# Notes on a minibinder against a mycobacterial tail terminator

The starting design was a 70-residue helical minibinder aimed at a tail terminator from Mycobacteriaceae.

Target: MTVELYDLEAPDLEDFTACWLQPLVRASTDHNVNDGFPFVLVQRITGSEYPDCGMADEIVQLDIMDNDPQSASRLHRKVHRRMLYLARYAVDVEMSDGSIANADYVRPTLLPQRMDYTNDLIIRYVARYQMGLSYVAAT

Starting binder: SEALEEVNKKFDEKEAILSKLFNVIDFGDMSDPENVKEAKELKAEFKAAHAVNYAAVQAWIEEERELARQ

Here is the predicted structure of the unmutated complex.
């Protein structure tokens, strides 16, 4: 007999985040050196499981990359605000497979900050967010 | 608008619960069954608050659609 069926399969964090960012900036879960700039790489990097309370705590990392310092400075601020908007307004996001999800919470764990990159012509900002996602029930 | 004020209120209520939940998880001894129990109760409270916040958002969206039709 199971009494803990409230832990549903979580939406794909990387796909969700990439789909959410698409209208603002090209975003991908895979590195591709030919995509051009600006570009955001979306990666799930680590998460904490709290198995005794039935909670998964996932972290997404954004690599916000551009070839112009002024553009990069503006972009990372817009990306950060767009990420915070998710939980503020419980925005429904259509994912790549057509399913709908929203963020229960978005908690910044690393505010966007400039990081060195091996190609010094590329401006890189790194940000990290803890997020909890839920599917919207289909009707 | 009143609907947007309700969205903001429900968001704030949800965030207060989330803060309590992460305080227990981040700083509590999670091998202690009482802290695990508290985290489970806060998670349930958080999920309920998120559902109310989501409903408030849907009501606000519908109000905006109705105004746009006028």

Two binder helices lay across the target. At one end, the binder's Val7, Phe11, Val57 and Trp60 gathered around target residues Ala87 to Tyr89. At the other, its Leu21, Phe22 and Ile25 covered target Met55. Between them, its Lys14, Phe46, Lys47 and His50 met target Asp104.

All structures and binding changes here were computed by a prediction model, not measured. Each mutant was built on the incumbent, the best design so far, and compared with it. Every swap was in the binder.

## Mutant 1

With lysine in place of Leu21, isoleucine in place of Phe22 and aspartate in place of Lys40, predicted binding was sharply reduced. No reliable pose emerged. Leu21 and Phe22 had covered target Met55, and Lys40 had hydrogen-bonded to the backbone of target Asp52. Charge on a greasy patch, or acid beside acid, may have been responsible.

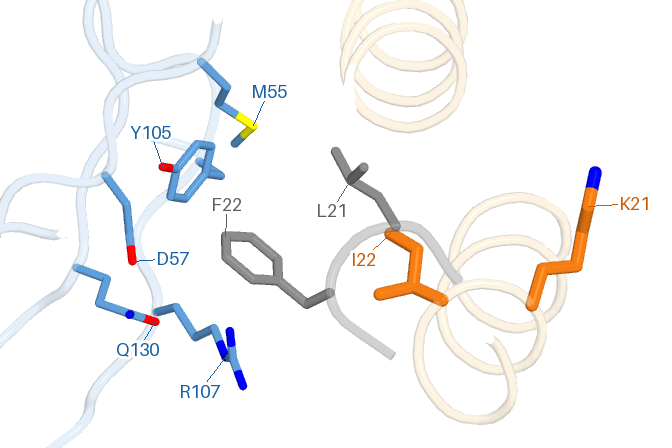
Swaps to Ile22 and Lys21, overlaid on the earlier pose near target Met55, Asp57 and Tyr105, with old side chains gray, new ones orange and target residues blue. Only one of the repeated predictions is pictured each time, with dashes for its possible hydrogen bonds; only those that persist from model to model count as bonds in the text.

## Mutant 2

Histidine in place of Asn53 was predicted to stabilize the complex, and became the incumbent. Asparagine had only grazed target Ala87 and Arg88. The ring packed against Arg88 and hydrogen-bonded to its backbone, apparently outweighing two lost salt bridges, from binder Asp12 to target Arg88 and binder Lys47 to target Asp104.

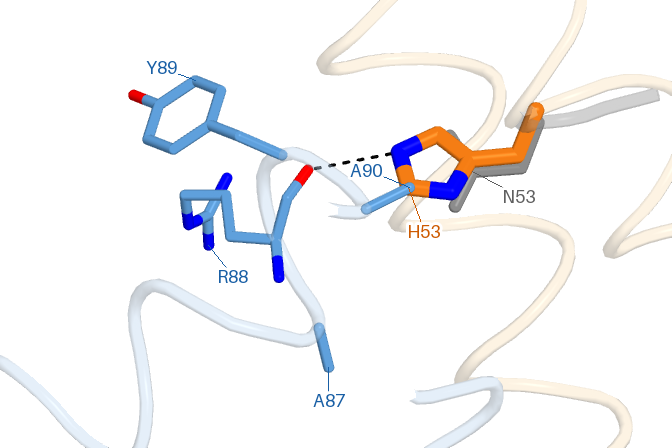
The swap to His53, with target Ala87 through Ala90.

## Mutant 3

Methionine in place of Asp12 left predicted binding essentially unchanged, and was not kept. The aspartate by now only brushed target Arg88, and methionine found no lasting partner.

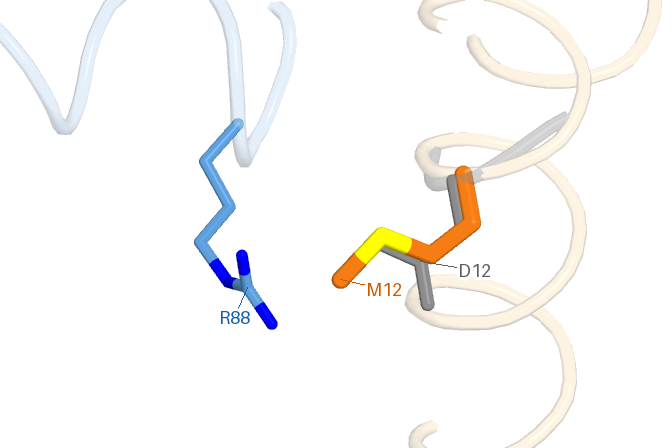
The swap to Met12, with target Arg88.

## Mutant 4

Lysine in place of His50 gave a better predicted binder and a new incumbent. Histidine had hydrogen-bonded to target Asn102 and Asp104. Lysine kept the Asn102 bond and formed a salt bridge with Asp104, suggesting that a full positive charge suited this spot. Binder Tyr54 also gained packing on target Ala90.

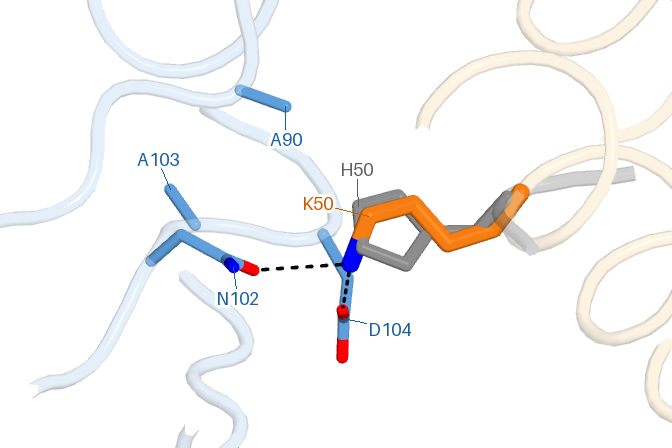
The swap to Lys50, with target Asn102 and Asp104.

## Mutant 5

Glutamate in place of Ser19 made no real difference to predicted binding. Neither side chain held a contact with the target, and serine stayed.

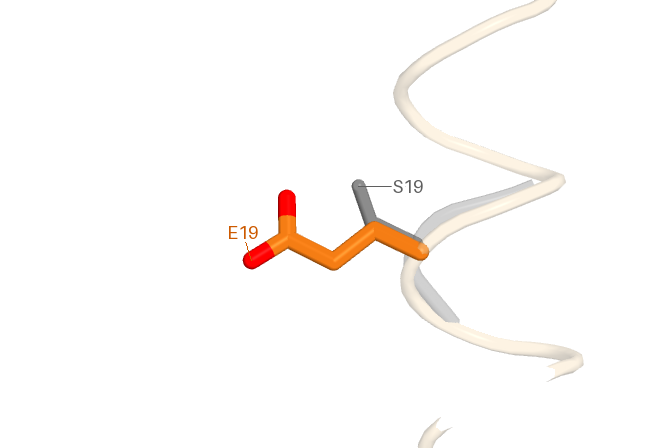
The swap to Glu19, with no target residue close enough to draw.

## Mutant 6

Methionine in place of Lys14, phenylalanine in place of Leu18 and methionine in place of Phe22 were predicted to destabilize the complex severely. The mutant could not be placed with confidence. Methionine could not replicate Lys14's side-chain hydrogen bond to the backbone of target Asp104, and the other swaps altered both residues packed on target Tyr105. Any of these might have contributed.

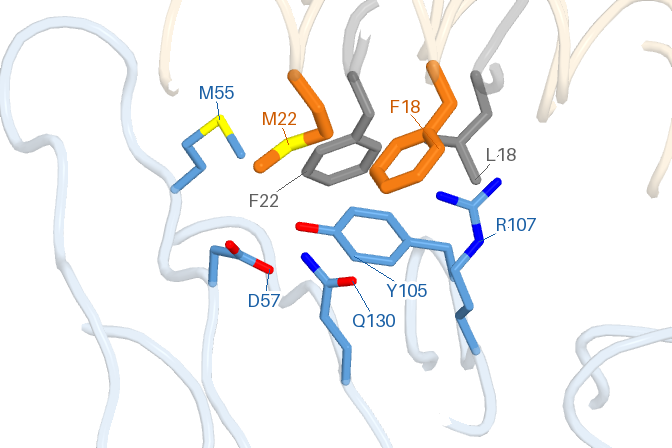
Swaps to Met22 and Phe18, with target Met55, Tyr105 and Arg107.

## Mutant 7

With leucine in place of Ile25, predicted binding held steady and the incumbent stood. Both isomers packed on target Met55, with leucine touching target Tyr50 instead of Cys53, seemingly an even trade.

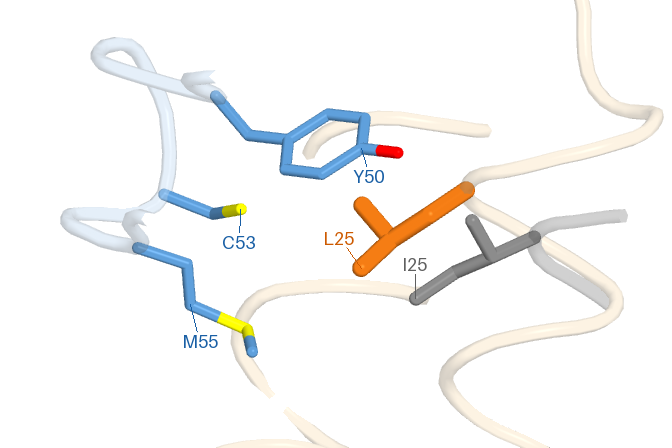
The swap to Leu25, with target Tyr50, Cys53 and Met55.

## Mutant 8

Histidine in place of Asn8, tyrosine in place of Leu18 and leucine in place of Met30 improved predicted binding, and all three were carried forward. His8 packed on target Arg88, where asparagine had made a hydrogen bond. Tyr18 retained leucine's contact with target Tyr105, reached target Arg107 and hydrogen-bonded to target Gln130. Leu30 brought the binder's loop onto target Tyr50, where methionine had made no steady contact. The gain could not be assigned to one swap.

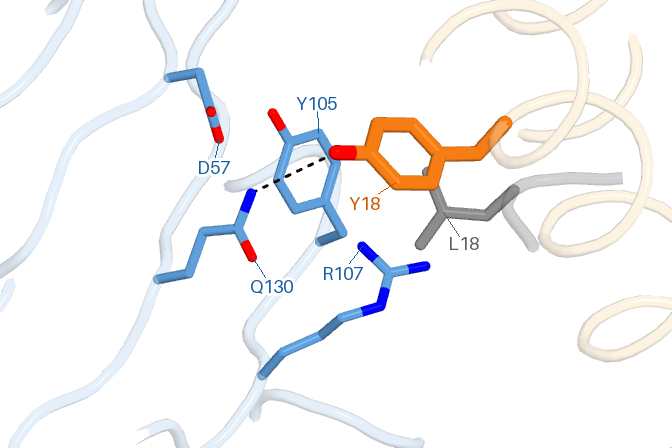
The swap to Tyr18, with target Tyr105, Arg107 and Gln130.

## Mutant 9

Phenylalanine in place of both His8 and Tyr18, with tyrosine in place of Lys43, made a poorer predicted binder. Phe8 extended its packing to target Tyr89, but Phe18 lacked the hydroxyl that had bonded to target Gln130. Tyr43 gave up lysine's hydrogen bonds to target Ser134 and the backbone of target Cys53 and Gly54. Extra packing apparently did not repay the lost polar contacts.

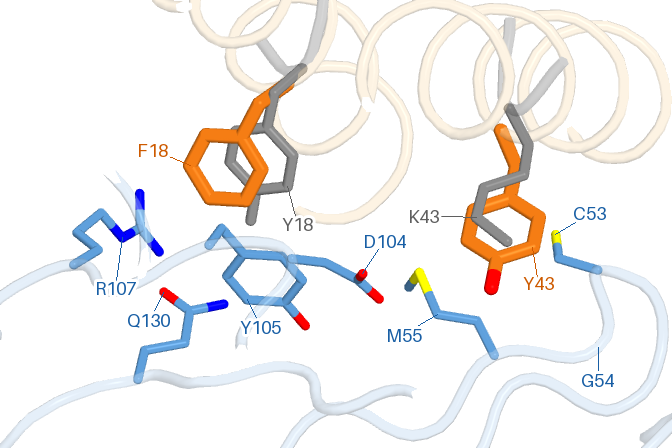
Swaps to Tyr43 and Phe18, with target Cys53, Gly54, Tyr105 and Gln130.

## Mutant 10

Predicted binding fell steeply with leucine in place of Lys14, arginine in place of Tyr18 and serine in place of Phe46. No dependable pose remained. The swaps removed a backbone hydrogen bond and aromatic packing at target Asp104, and put a positive charge where Tyr18 had touched target Arg107, all plausible costs.

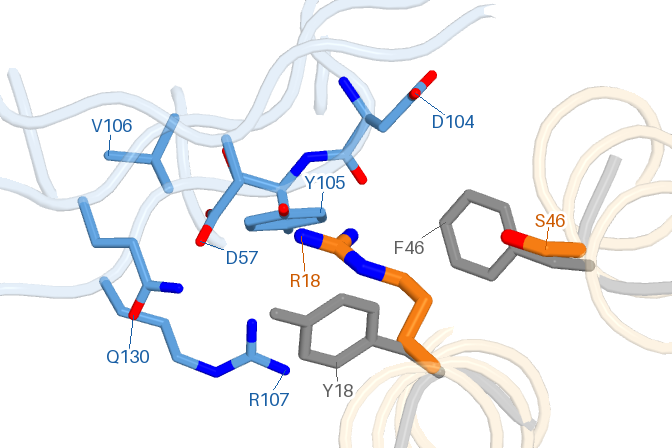
Swaps to Arg18 and Ser46, overlaid on the earlier pose near target Asp104, Tyr105 and Arg107.

## Mutant 11

Alanine in place of both Tyr18 and Val57, with tyrosine in place of Trp60, gave a far poorer predicted binder. Its placement was uncertain. Tyr18 had covered target Tyr105, while Val57 and Trp60 had rested on target Tyr89, so the smaller side chains probably thinned two patches at once.

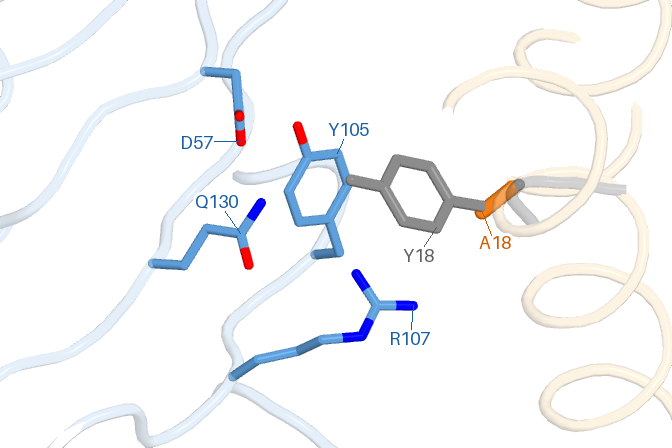
The swap to Ala18, overlaid on the earlier pose near target Tyr105, Arg107 and Gln130.

## Mutant 12

Aspartate in place of His8, with leucine in place of both Tyr18 and Ile25, left predicted binding about level. None was retained. Asp8 traded packing for a salt bridge with target Arg88, and Leu25 added contact with target Cys53. Leu18 lost the bond to target Gln130 but still packed on target Tyr105 and Arg107, so the hydroxyl seemed dispensable in this combination.

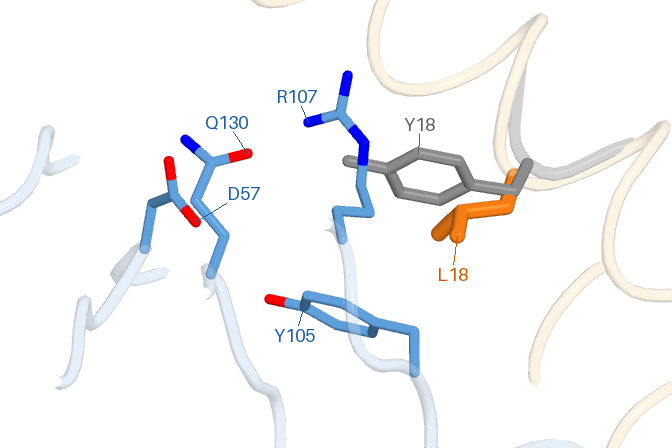
The swap to Leu18, with target Tyr105, Arg107 and Gln130.

## Mutant 13

Glutamate in place of Ser19, leucine in place of Ile25 and methionine in place of Lys47 were predicted to stabilize the complex. This mutant became the incumbent. Unlike serine, Glu19 packed on and hydrogen-bonded to target Tyr105. Leu25 kept isoleucine's partners, and Met47, replacing an unengaged lysine, just reached target Ser134. Binder Tyr18 left target Arg107 and Gln130, now touching target Met55 and Asp57. The first two swaps had been neutral alone on earlier designs, so Met47, the combination or the changed background could have mattered.

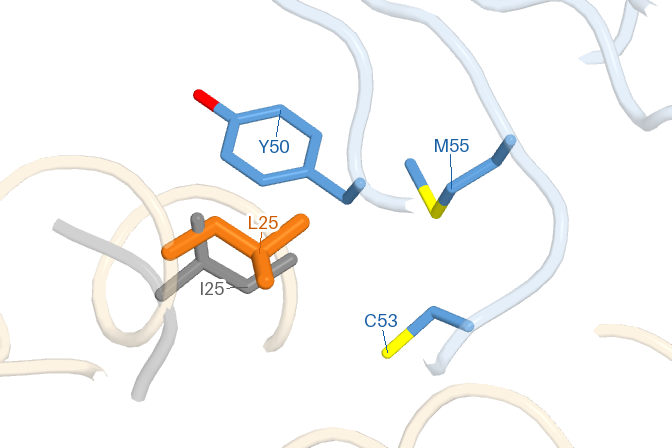
The swap to Leu25, with target Tyr50, Cys53 and Met55.

## Mutant 14

Arginine in place of Lys40 had no appreciable effect on predicted binding, and lysine stayed. Packing on target Asp52 gave way to a hydrogen bond with its backbone. Either long, basic side chain seemed acceptable.

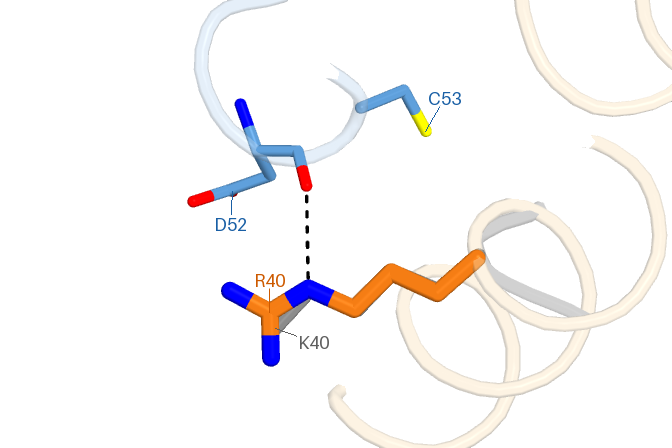
The swap to Arg40, with target Asp52 and Cys53.

## Mutant 15

Tyrosine in place of Lys43 reduced predicted binding, and was dropped. The ring still packed on target Met55 but lost the hydrogen bonds to target Cys53, Gly54 and Ser134, while binder Tyr18 returned to target Arg107 and Gln130. This single swap, echoing mutant 9, suggested that the site needed lysine's flexible reach and amino group.

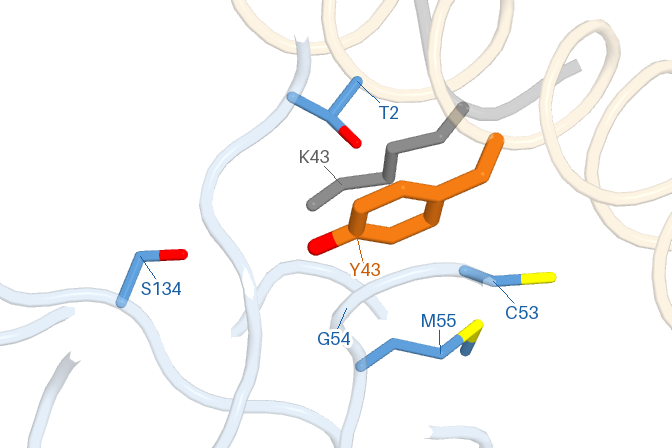
The swap to Tyr43, with target Cys53, Gly54, Met55 and Ser134.

## Mutant 16

Tryptophan in place of Phe22, methionine in place of Ala39 and phenylalanine in place of Tyr54 were predicted to destabilize the complex greatly. No trustworthy pose was found. Phe22 had packed on target Asp57 and Ala39 had skimmed target Cys53, so larger residues may have crowded the interface. Phe54 also lacked the hydroxyl that had bonded to target Asp92.

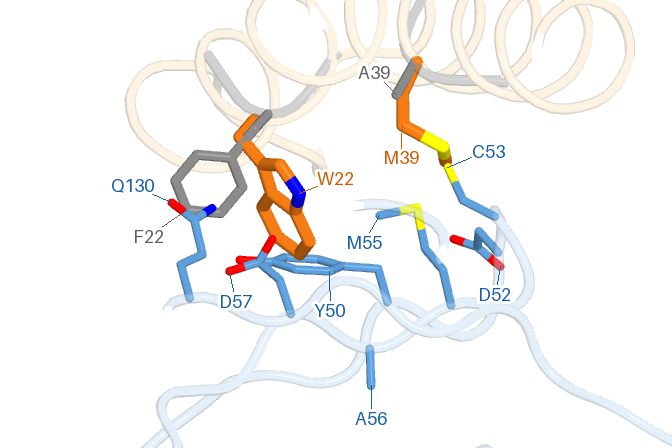
Swaps to Trp22 and Met39, overlaid on the earlier pose near target Cys53, Met55 and Asp57.

## The resulting design and the target's preferences

Mutant 13 was the best overall, a far better predicted binder than the start, with a confidently modelled interface. It carried His8, Tyr18, Glu19, Leu25, Leu30, Met47, Lys50 and His53.

Final binder: SEALEEVHKKFDEKEAIYEKLFNVLDFGDLSDPENVKEAKELKAEFMAAKAVHYAAVQAWIEEERELARQ

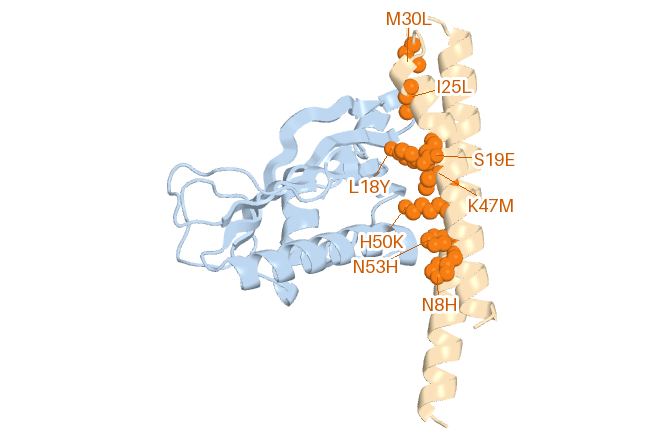
The whole final complex, with the target pale blue, the binder pale orange and side chains differing from the start as orange spheres.

Single swaps showed most clearly what the predictions favored: binder His53 against target Arg88, binder Lys50 beside target Asp104, and binder Lys43 bonding to target Cys53, Gly54 and Ser134.

The favored designs also kept nonpolar cover, with binder Val7, Phe11, Val57 and Trp60 around target Arg88 and Tyr89, and binder Leu21, Leu25 and Leu30 over target Met55 and Tyr50. Binder position 18 accepted tyrosine or leucine against target Tyr105, position 25 either leucine or isoleucine, and position 40 lysine or arginine.

The predictions argued against tyrosine at binder position 43. More tentatively, since the evidence came from combined swaps, they discouraged replacing the binder's Lys14, Phe22, Phe46 or Tyr54, putting charge on the target's Met55 patch, or shrinking the side chains that covered its Tyr89 and Tyr105.